Scientist: The target is an Fe-S oxidoreductase from Planctomycetota, possibly just one domain of it, and the binder is a 94-residue minibinder.

The target's sequence: MKILSQRPWYAEGLAFECIRCGRCCAGPEEGYVWIGKGEIDKLAEFLKLSVEEVHRRYLRRVGRRFSLLETPETKDCIFLGYTPDGRSSCTIYPVRPTQCRTWPFWPLNLISPAAWSAAGLRCPGINRGPLRPLDEIQQRRERTST

The starting design: KPPHHYSLKSLKKLFKILVKELNLDDKEYKKLVDEFLNAKTIKEMKKAAKKLKKFLEENYERFKKGSSDPEEFKEKASHMVEFAEEVIKMEDVQ

Structure prediction before any mutation:
């Protein structure tokens, strides 16, 4: 028996604005930033490197997929950098993989108001900025995939 | 960079929130909650999530009828089932 099929609790929208703080790029836990072929091509163009060099320097193969590398000691994304004033940021922001572009509207953050609030402890952009309507939230939720 | 959605630790933290909200006093349910919390790999966690989802779906009407607030139960049970479904979809990477 199916107990789903409710109007989402976020139907009236959620406030969000990325402040480019890079906190979603930081460890301490290991993770994966999945990156597909088209995204690798865009990344190579952005970095002015060959695709082979991008693979060698910045990617690892995990099963049938590729992930961005992490700094071994911190488990930070390899593209987490710092501005001159010492604040963290993503150094590849214009070409971020889809996974990073859809944050924070991932299915697990959207499970309940409590889950959303928990994501807000990590991401200062949550509950900040313009109200994102339901259709925008659902589009980004759908794009978040393996 | 968020991890592949969540780490095992962050998934357990979110799971505990949902367990508290659903607040079921059932012996078999509590065993399944413990199995999820004791998972040491995504593969083990997916297995525990499948069992929990099946259990909640099979016993939904019984728990709803026994609840002091059936509408709240419906809402919180749906959150837990959706959470389990998302865990089940995860890649089996270490």
């Amino acid at each position: 028996m199916k107990i789903l099929s409710q109007r989402p609790w976020y139907a009236e929208g959620l406030a969000f604005e990325c402040i480019r703080c890079g906190r979603c790029c930081a460890g301490p836990e290991e993770g994966y930033v999945w990156i597909g072929k088209g995204e690798i091509d865009k990344l190579a163009e952005f970095l002015k490197l060959s695709v082979e060099e991008v693979h060698r320097r910045y990617l690892r193969r995990v099963g049938r997929r590729f992930s961005l590398l992490e700094t071994p000691e911190t488990k930070d994304c390899i593209f987490l950098g710092y501005t001159p004033d010492g604040r963290s940021s993503c150094t590849i922001y214009p070409v971020r993989p889809t996974q990073c572009r859809t944050w924070p509207f991932w299915p697990l953050n959207l499970i309940s108001p409590a889950a959303w609030s928990a994501a807000g402890l990590r991401c200062p952009g949550i509950n900040r900025g313009p109200l994102r309507p339901l259709d925008e939230i659902q589009q980004r939720r759908e794009r978040t995939s393996t | 960079k968020p991890p592949h959605h969540y780490s095992l630790k962050s998934l357990k933290k979110l799971f505990k929130i949902l367990v508290k909200e659903l607040n079921l006093d059932d012996k078999e349910y509590k065993k399944l909650v413990d199995e999820f919390l004791n998972a040491k790999t995504i593969k083990e966690m997916k297995k525990a999530a499948k069992k929990l989802k099946k259990f909640l779906e099979e016993n939904y009407e019984r728990f709803k009828k026994g609840s002091s607030d059936p509408e709240e139960f419906k809402e919180k049970a749906s959150h837990m089932v959706e959470f389990a479904e998302e865990v089940i979809k995860m890649e089996d990477v270490q």

What is the site like?

Colleague: It mixes loops bearing the target's Tyr32, Trp34 and Trp106 with a largely nonpolar helical stretch from Pro107 to Ala118, and includes charged residues such as Glu29, Arg65 and Arg141. The structures and binding verdicts here are all computed, not measured.

Scientist: How does P3Y/L14K compare with the starting design?

Colleague: It probably underperforms it. The binder's loop residue 3 only grazes the target as either proline or tyrosine. In the first helix, Leu14 rests against the target's Leu108 and Ala115; lysine keeps Leu108 and hydrogen-bonds to Asn109, but loses Ala115. A charge may suit this nonpolar patch poorly, though either swap could be responsible.

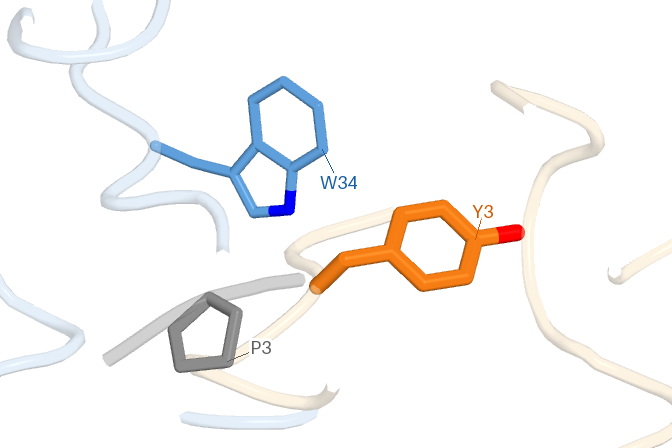
P3Y near the target's Trp34, with the old side chain gray, the new one orange and target residues blue. These views use one predicted model apiece and draw its polar contacts as dashes; the discussion ignores those that don't recur across predictions.

Scientist: Is K1G/A77M expected to increase affinity?

Colleague: No change is expected. The binder's Lys1 touches the target's Cys25, Val33 and Cys77 and forms a salt bridge with Glu70. Glycine gives all that up, suggesting that those contacts at the chain's tip are worth little. Residue 77, in the binder's fourth helix, stays marginal as methionine.

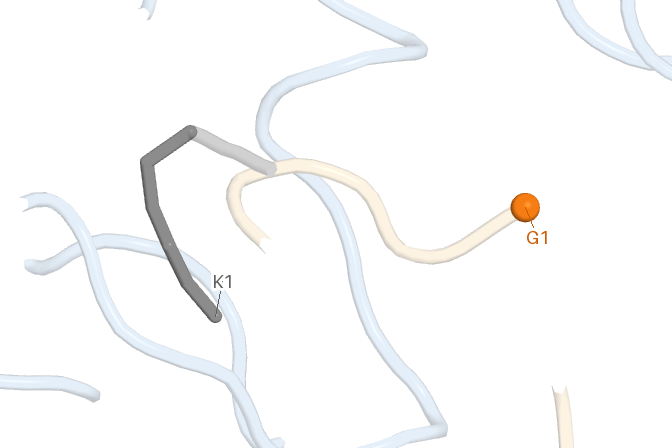
K1G, with no target residue close enough to be drawn.

Scientist: Could E61T/E86G cost the binder some grip?

Colleague: Yes, the predicted grip loosens. In the binder's fourth helix, Glu86 lies against the target's Pro107 and Leu108 and pairs with Arg141. Glycine loses nearly all of this and tends to destabilize helices. That is a plausible cause, but Thr61 also drops a contact with the target's Met1.

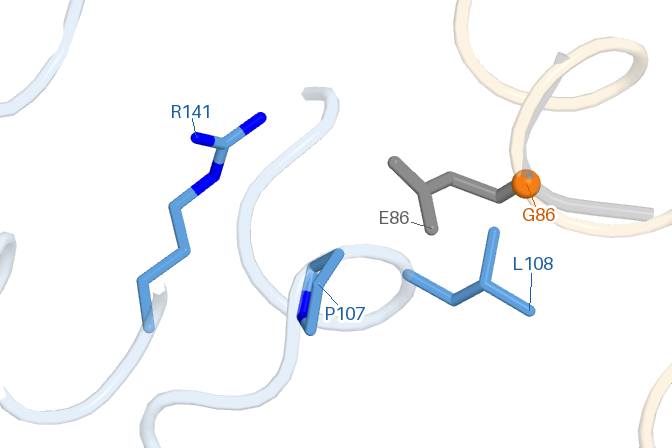
E86G beside the target's Pro107, Leu108 and Arg141.

Scientist: Would Y6H/K74A/H79L be an upgrade for binding?

Colleague: No, a large predicted downgrade, and the binder shifts position. Its loop residue 6 keeps the target's Leu108 but loses a hydrogen bond to Asn109. In the fourth helix, Ala74 no longer reaches the target's Gln6, and Leu79 merely brushes Ile111, where histidine met both Ile111 and Ser112. The losses can't be separated.

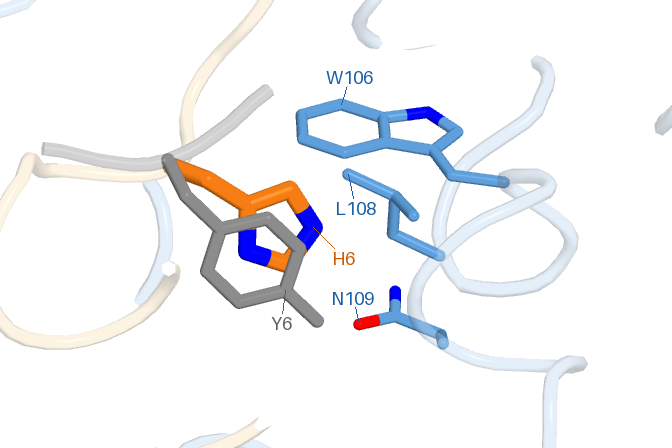
Y6H with the target's Trp106, Leu108 and Asn109.

Scientist: How does H5Y/K89R compare with the best design so far?

Colleague: It probably matches it. The binder's Tyr5 settles against the target's Trp106, which histidine only skimmed, while Arg89 loses lysine's faint touch on Thr146. The extra aromatic contact brings no evident gain.

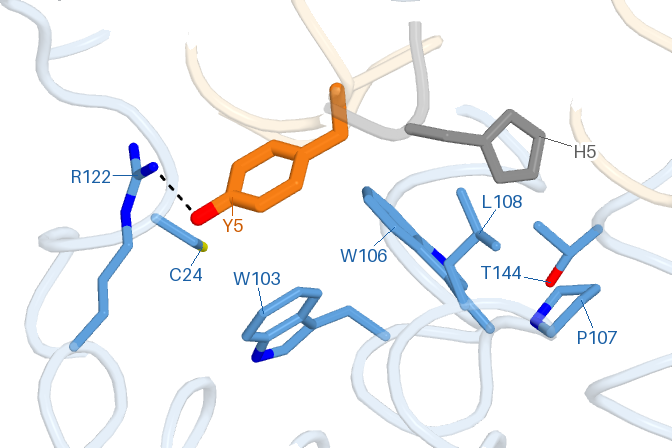
H5Y among target residues including Trp103, Trp106 and Leu108.

Scientist: Should we expect higher affinity from K1G/P2S/Y6P?

Colleague: No, it is predicted to hold level. The binder again loses Lys1's salt bridge. Ser2 touches only the target's Cys25, whereas proline nestled among Cys24, Cys100, Trp103 and Trp106. Pro6 keeps Leu108 without the bond to Asn109. This end of the binder seems forgiving.

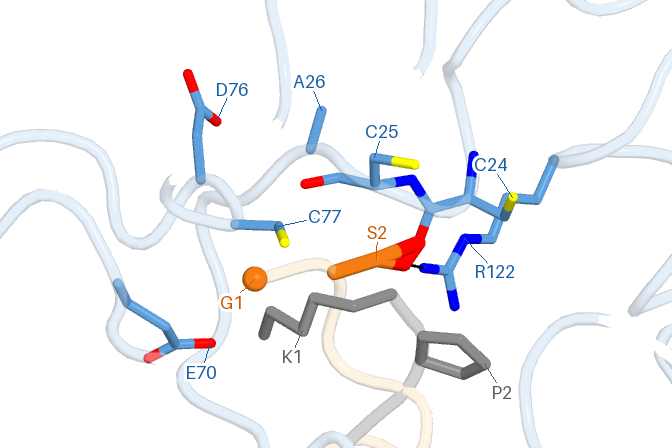
K1G/P2S near the target's Cys24, Cys25, Glu70 and Cys77.

Scientist: Might Y6F/I17R/E75A weaken the binder's hold?

Colleague: Yes, a weaker hold is predicted. The binder's Phe6 leaves the target's Leu108 and Asn109 for Thr146, and Ala75 loses a glancing contact with Gln6. Arg17, like the first-helix isoleucine it replaces, only skirts the target's Ala114 and Ala118. Those alanines offer a charge no partner, which may contribute.

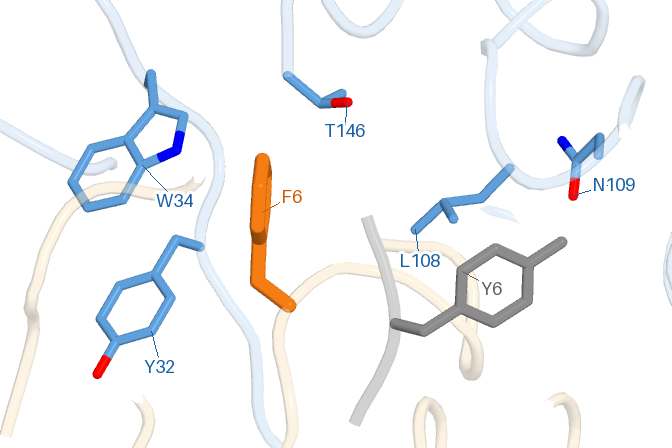
Y6F with the target's Leu108, Asn109 and Thr146.

Scientist: Suppose someone swaps in P3G/H79Y. Is that an upgrade?

Colleague: Yes, a predicted upgrade, and both swaps carry forward. The binder's Gly3 gives up only faint contacts. Tyr79 retains the target's Ile111 and Ser112 and adds Trp9 and Pro113, while the binder's Phe83 and Met90 gain nonpolar contacts. The larger ring plausibly covers this surface better, although a more flexible loop could also help.

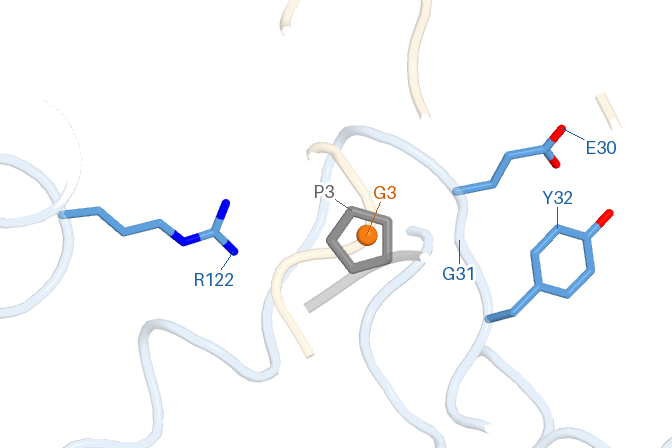
P3G near the target's Glu30, Gly31, Tyr32 and Arg122.

Scientist: How does K1G/L18H/V93P measure up against that design?

Colleague: It probably outperforms it, so all three stay. The binder's Gly1 trades the Glu70 salt bridge for hydrogen bonds from its backbone to the target's Lys75 and Arg122. His18, in the first helix, meets Ile111 as leucine did. In the tail, Pro93 adds the target's Trp34 to valine's contact with Tyr32, and proline rings sit well against aromatics. The binder's Ile17 also gains Ala114, though Tyr79 loses Trp9. No single swap can take the credit.

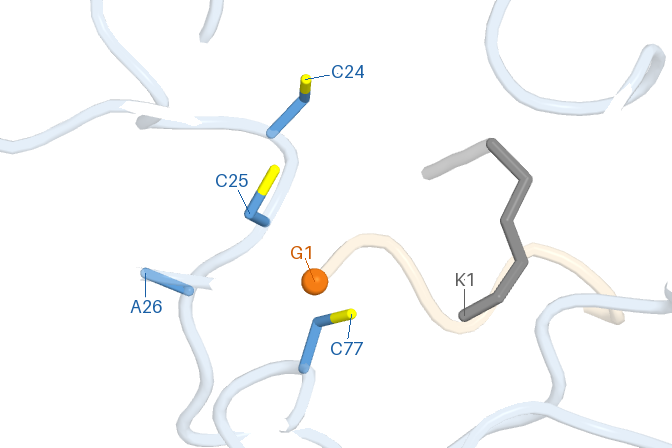
K1G near the target's Cys24, Cys25, Ala26 and Cys77.

Scientist: Is H18Y/E86W/P93I expected to raise affinity?

Colleague: No, a decrease is expected. The binder's Tyr18 adds a hydrogen bond to the target's Ser112, and Ile93 adds contact with Val62. Trp86 still covers Pro107 and Leu108 but cannot form a salt bridge with Arg141. Both designs lacking Glu86 fare worse, hinting that it matters, though here the binder's Glu82 takes over the pairing, so the contacts don't fully explain the decline.

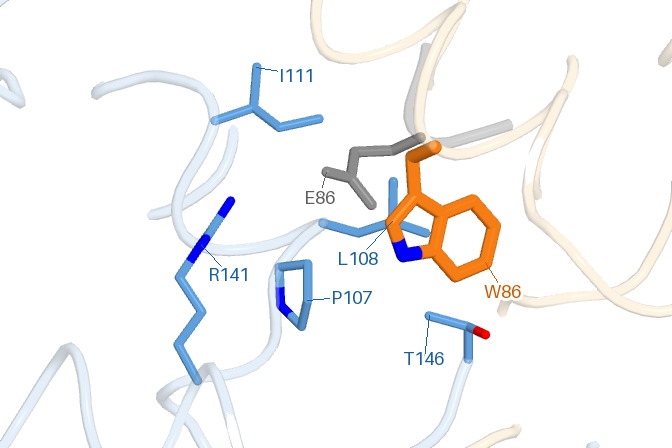
E86W with the target's Pro107, Leu108 and Arg141.

Scientist: Could S78Q/E91I loosen the grip?

Colleague: No, the modelled grip stays as before. In the binder's fourth helix, Gln78 keeps the target's Leu4 and adds a hydrogen bond to Gln6. In the tail, Ile91 replaces a salt bridge to Arg65 and a backbone bond to Thr146 with simple contact against both. The changes may cancel, or both may be minor.

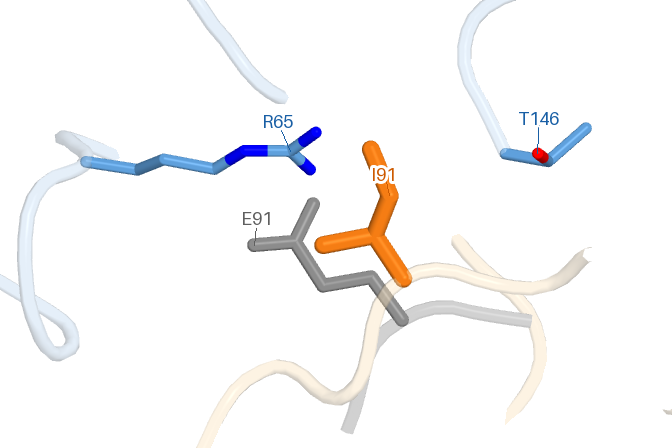
E91I beside the target's Arg65 and Thr146.

Scientist: Would swapping in H4Y/Y79L be an upgrade?

Colleague: No, the prediction is a steep downgrade. The binder's His4 sits among the target's Gln99, Trp103 and Trp106; tyrosine leaves them to hydrogen-bond with Arg122. Leu79 keeps Ile111 but loses Ser112 and Pro113. Both designs with Leu79 drop sharply, so its short, branched shape may fit badly, although other swaps accompany it each time.

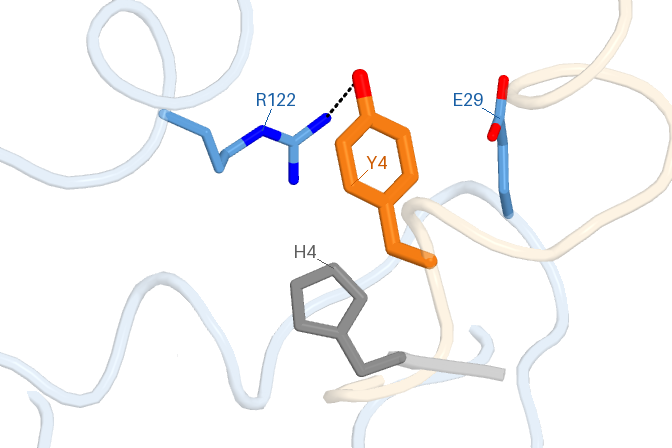
H4Y near the target's Glu29 and Arg122.

Scientist: How does I17A/E21A fare against the best design so far?

Colleague: It probably falls short. The binder's Ile17 rests on the target's Ala114, which Glu21 also grazes, and neither alanine reaches it. Such a small target side chain may need the binder to supply the bulk.

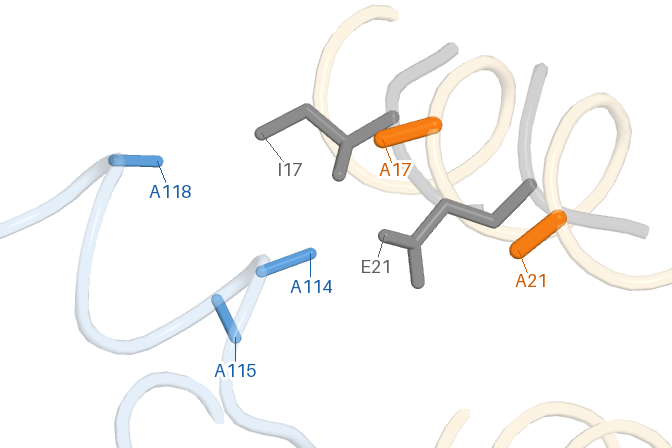
I17A/E21A opposite the target's Ala114, Ala115 and Ala118.

Scientist: Is an affinity gain expected from Y6K/K9L?

Colleague: No, nor a loss. The binder's residue 6 moves from the target's Trp106 and Leu108 to Tyr32, Trp34 and Thr146, near the like charge of Arg65, while the binder's His5 picks up Leu108. Leu9, in the first helix, touches the target's Glu29 as lysine did, so a positive charge seems unnecessary there.

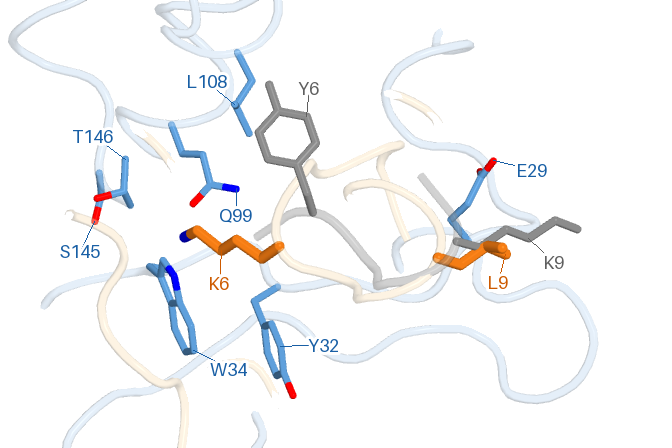
Y6K/K9L with target residues including Glu29, Tyr32, Trp34 and Leu108.

Scientist: Could Y6S/Y79M cost some grip?

Colleague: No, the predicted grip is unchanged. The binder's Ser6 leaves the target's Trp106 and Leu108 and hydrogen-bonds to the backbone of Tyr32, with His5 again covering Leu108. Met79 loses Pro113 but, unlike leucine, keeps both Ile111 and Ser112. Spanning that pair may matter more than having a ring.

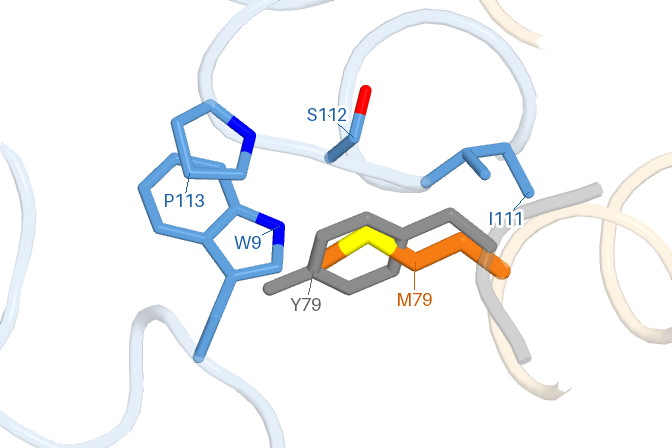
Y79M with the target's Trp9, Ile111, Ser112 and Pro113.

Scientist: Suppose we take Y6F/M90H. An upgrade?

Colleague: More of a wash, by the prediction. The binder's Phe6 keeps the target's Trp106 and lets go of Leu108, which the binder's Leu11 now meets. His90 loses only a light touch on Thr146. Phenylalanine is tolerated here, which makes Arg17 more suspect in the earlier Y6F design, though the background differs.

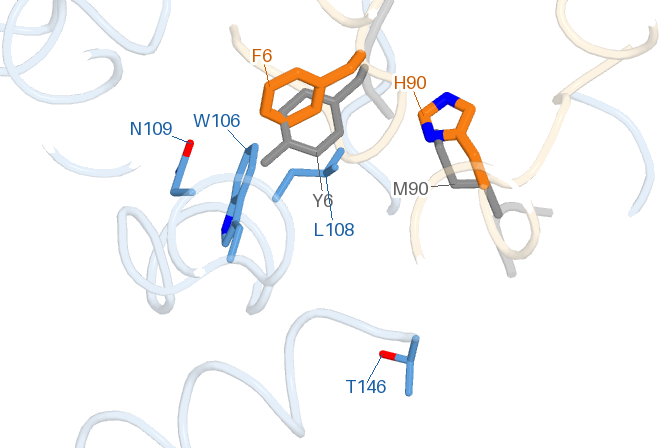
Y6F/M90H near the target's Trp106, Leu108, Asn109 and Thr146.

Scientist: How does L11Q/Y60L compare with the best design so far?

Colleague: It probably does about as well. The binder's residue 11 hardly reaches the target's Leu108 either way. In the third helix, Leu60 loses tyrosine's contact with the target's Ile3, which therefore seems dispensable.

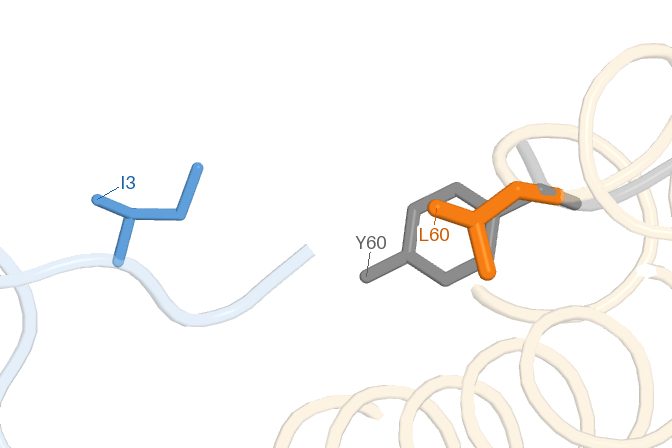
Y60L beside the target's Ile3.

Scientist: Is E75L/P93S/Q94N expected to increase affinity?

Colleague: No change is expected. The binder's residue 75 stays clear of the target. Ser93 loses proline's contacts with the target's Tyr32 and Trp34, and Asn94 hydrogen-bonds to the backbone of Val62, where glutamine bonded to Tyr32. That argues against Pro93 alone driving the earlier gain.

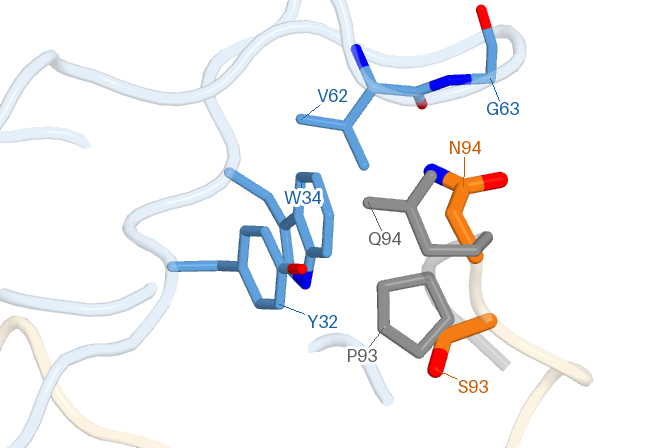
P93S/Q94N near the target's Tyr32, Trp34, Val62 and Gly63.

Scientist: Which design is best overall?

Colleague: The one carrying K1G/P3G/L18H/H79Y/V93P. It is predicted to bind far better than the start, with a confidently modelled interface.

Its sequence: GPGHHYSLKSLKKLFKIHVKELNLDDKEYKKLVDEFLNAKTIKEMKKAAKKLKKFLEENYERFKKGSSDPEEFKEKASYMVEFAEEVIKMEDPQ

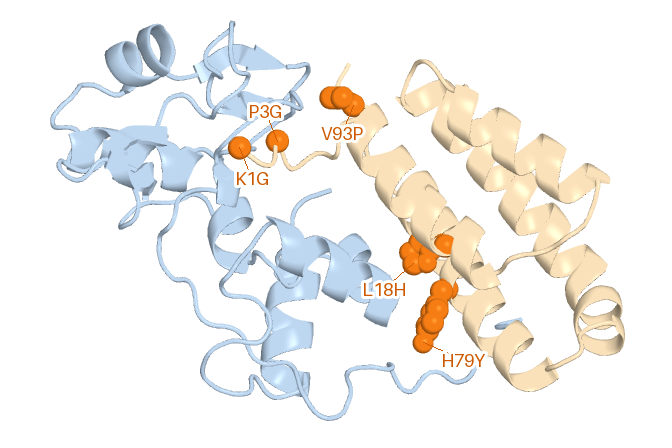
The final complex, with the target pale blue, the binder pale orange and side chains that differ from the start as orange spheres.

Scientist: So what does this target want from a binder?

Colleague: The predictions favor covering its helical stretch from Pro107 to Ala114, though every swap comes with others, so individual roles are inferred. At binder position 79, they favor a side chain spanning the target's Ile111 and Ser112, such as tyrosine or methionine. At 86, they favor glutamate, lying along Pro107 and Leu108 and pairing with Arg141. The binder's Leu14 and Ile17 give nonpolar cover to Leu108 and Ala114, and His4 against the target's Trp103 and Trp106 looks worth keeping.

Glycines at binder positions 1 and 3, histidine at 18 and proline at 93 arrive with the predicted gains, but none is shown to be essential. Positions 6, 60 and 91 appear tolerant. The predictions advise against leucine at 79, replacing Glu86, putting a positive charge at 14 or 17, and trimming 17 and 21 to alanine.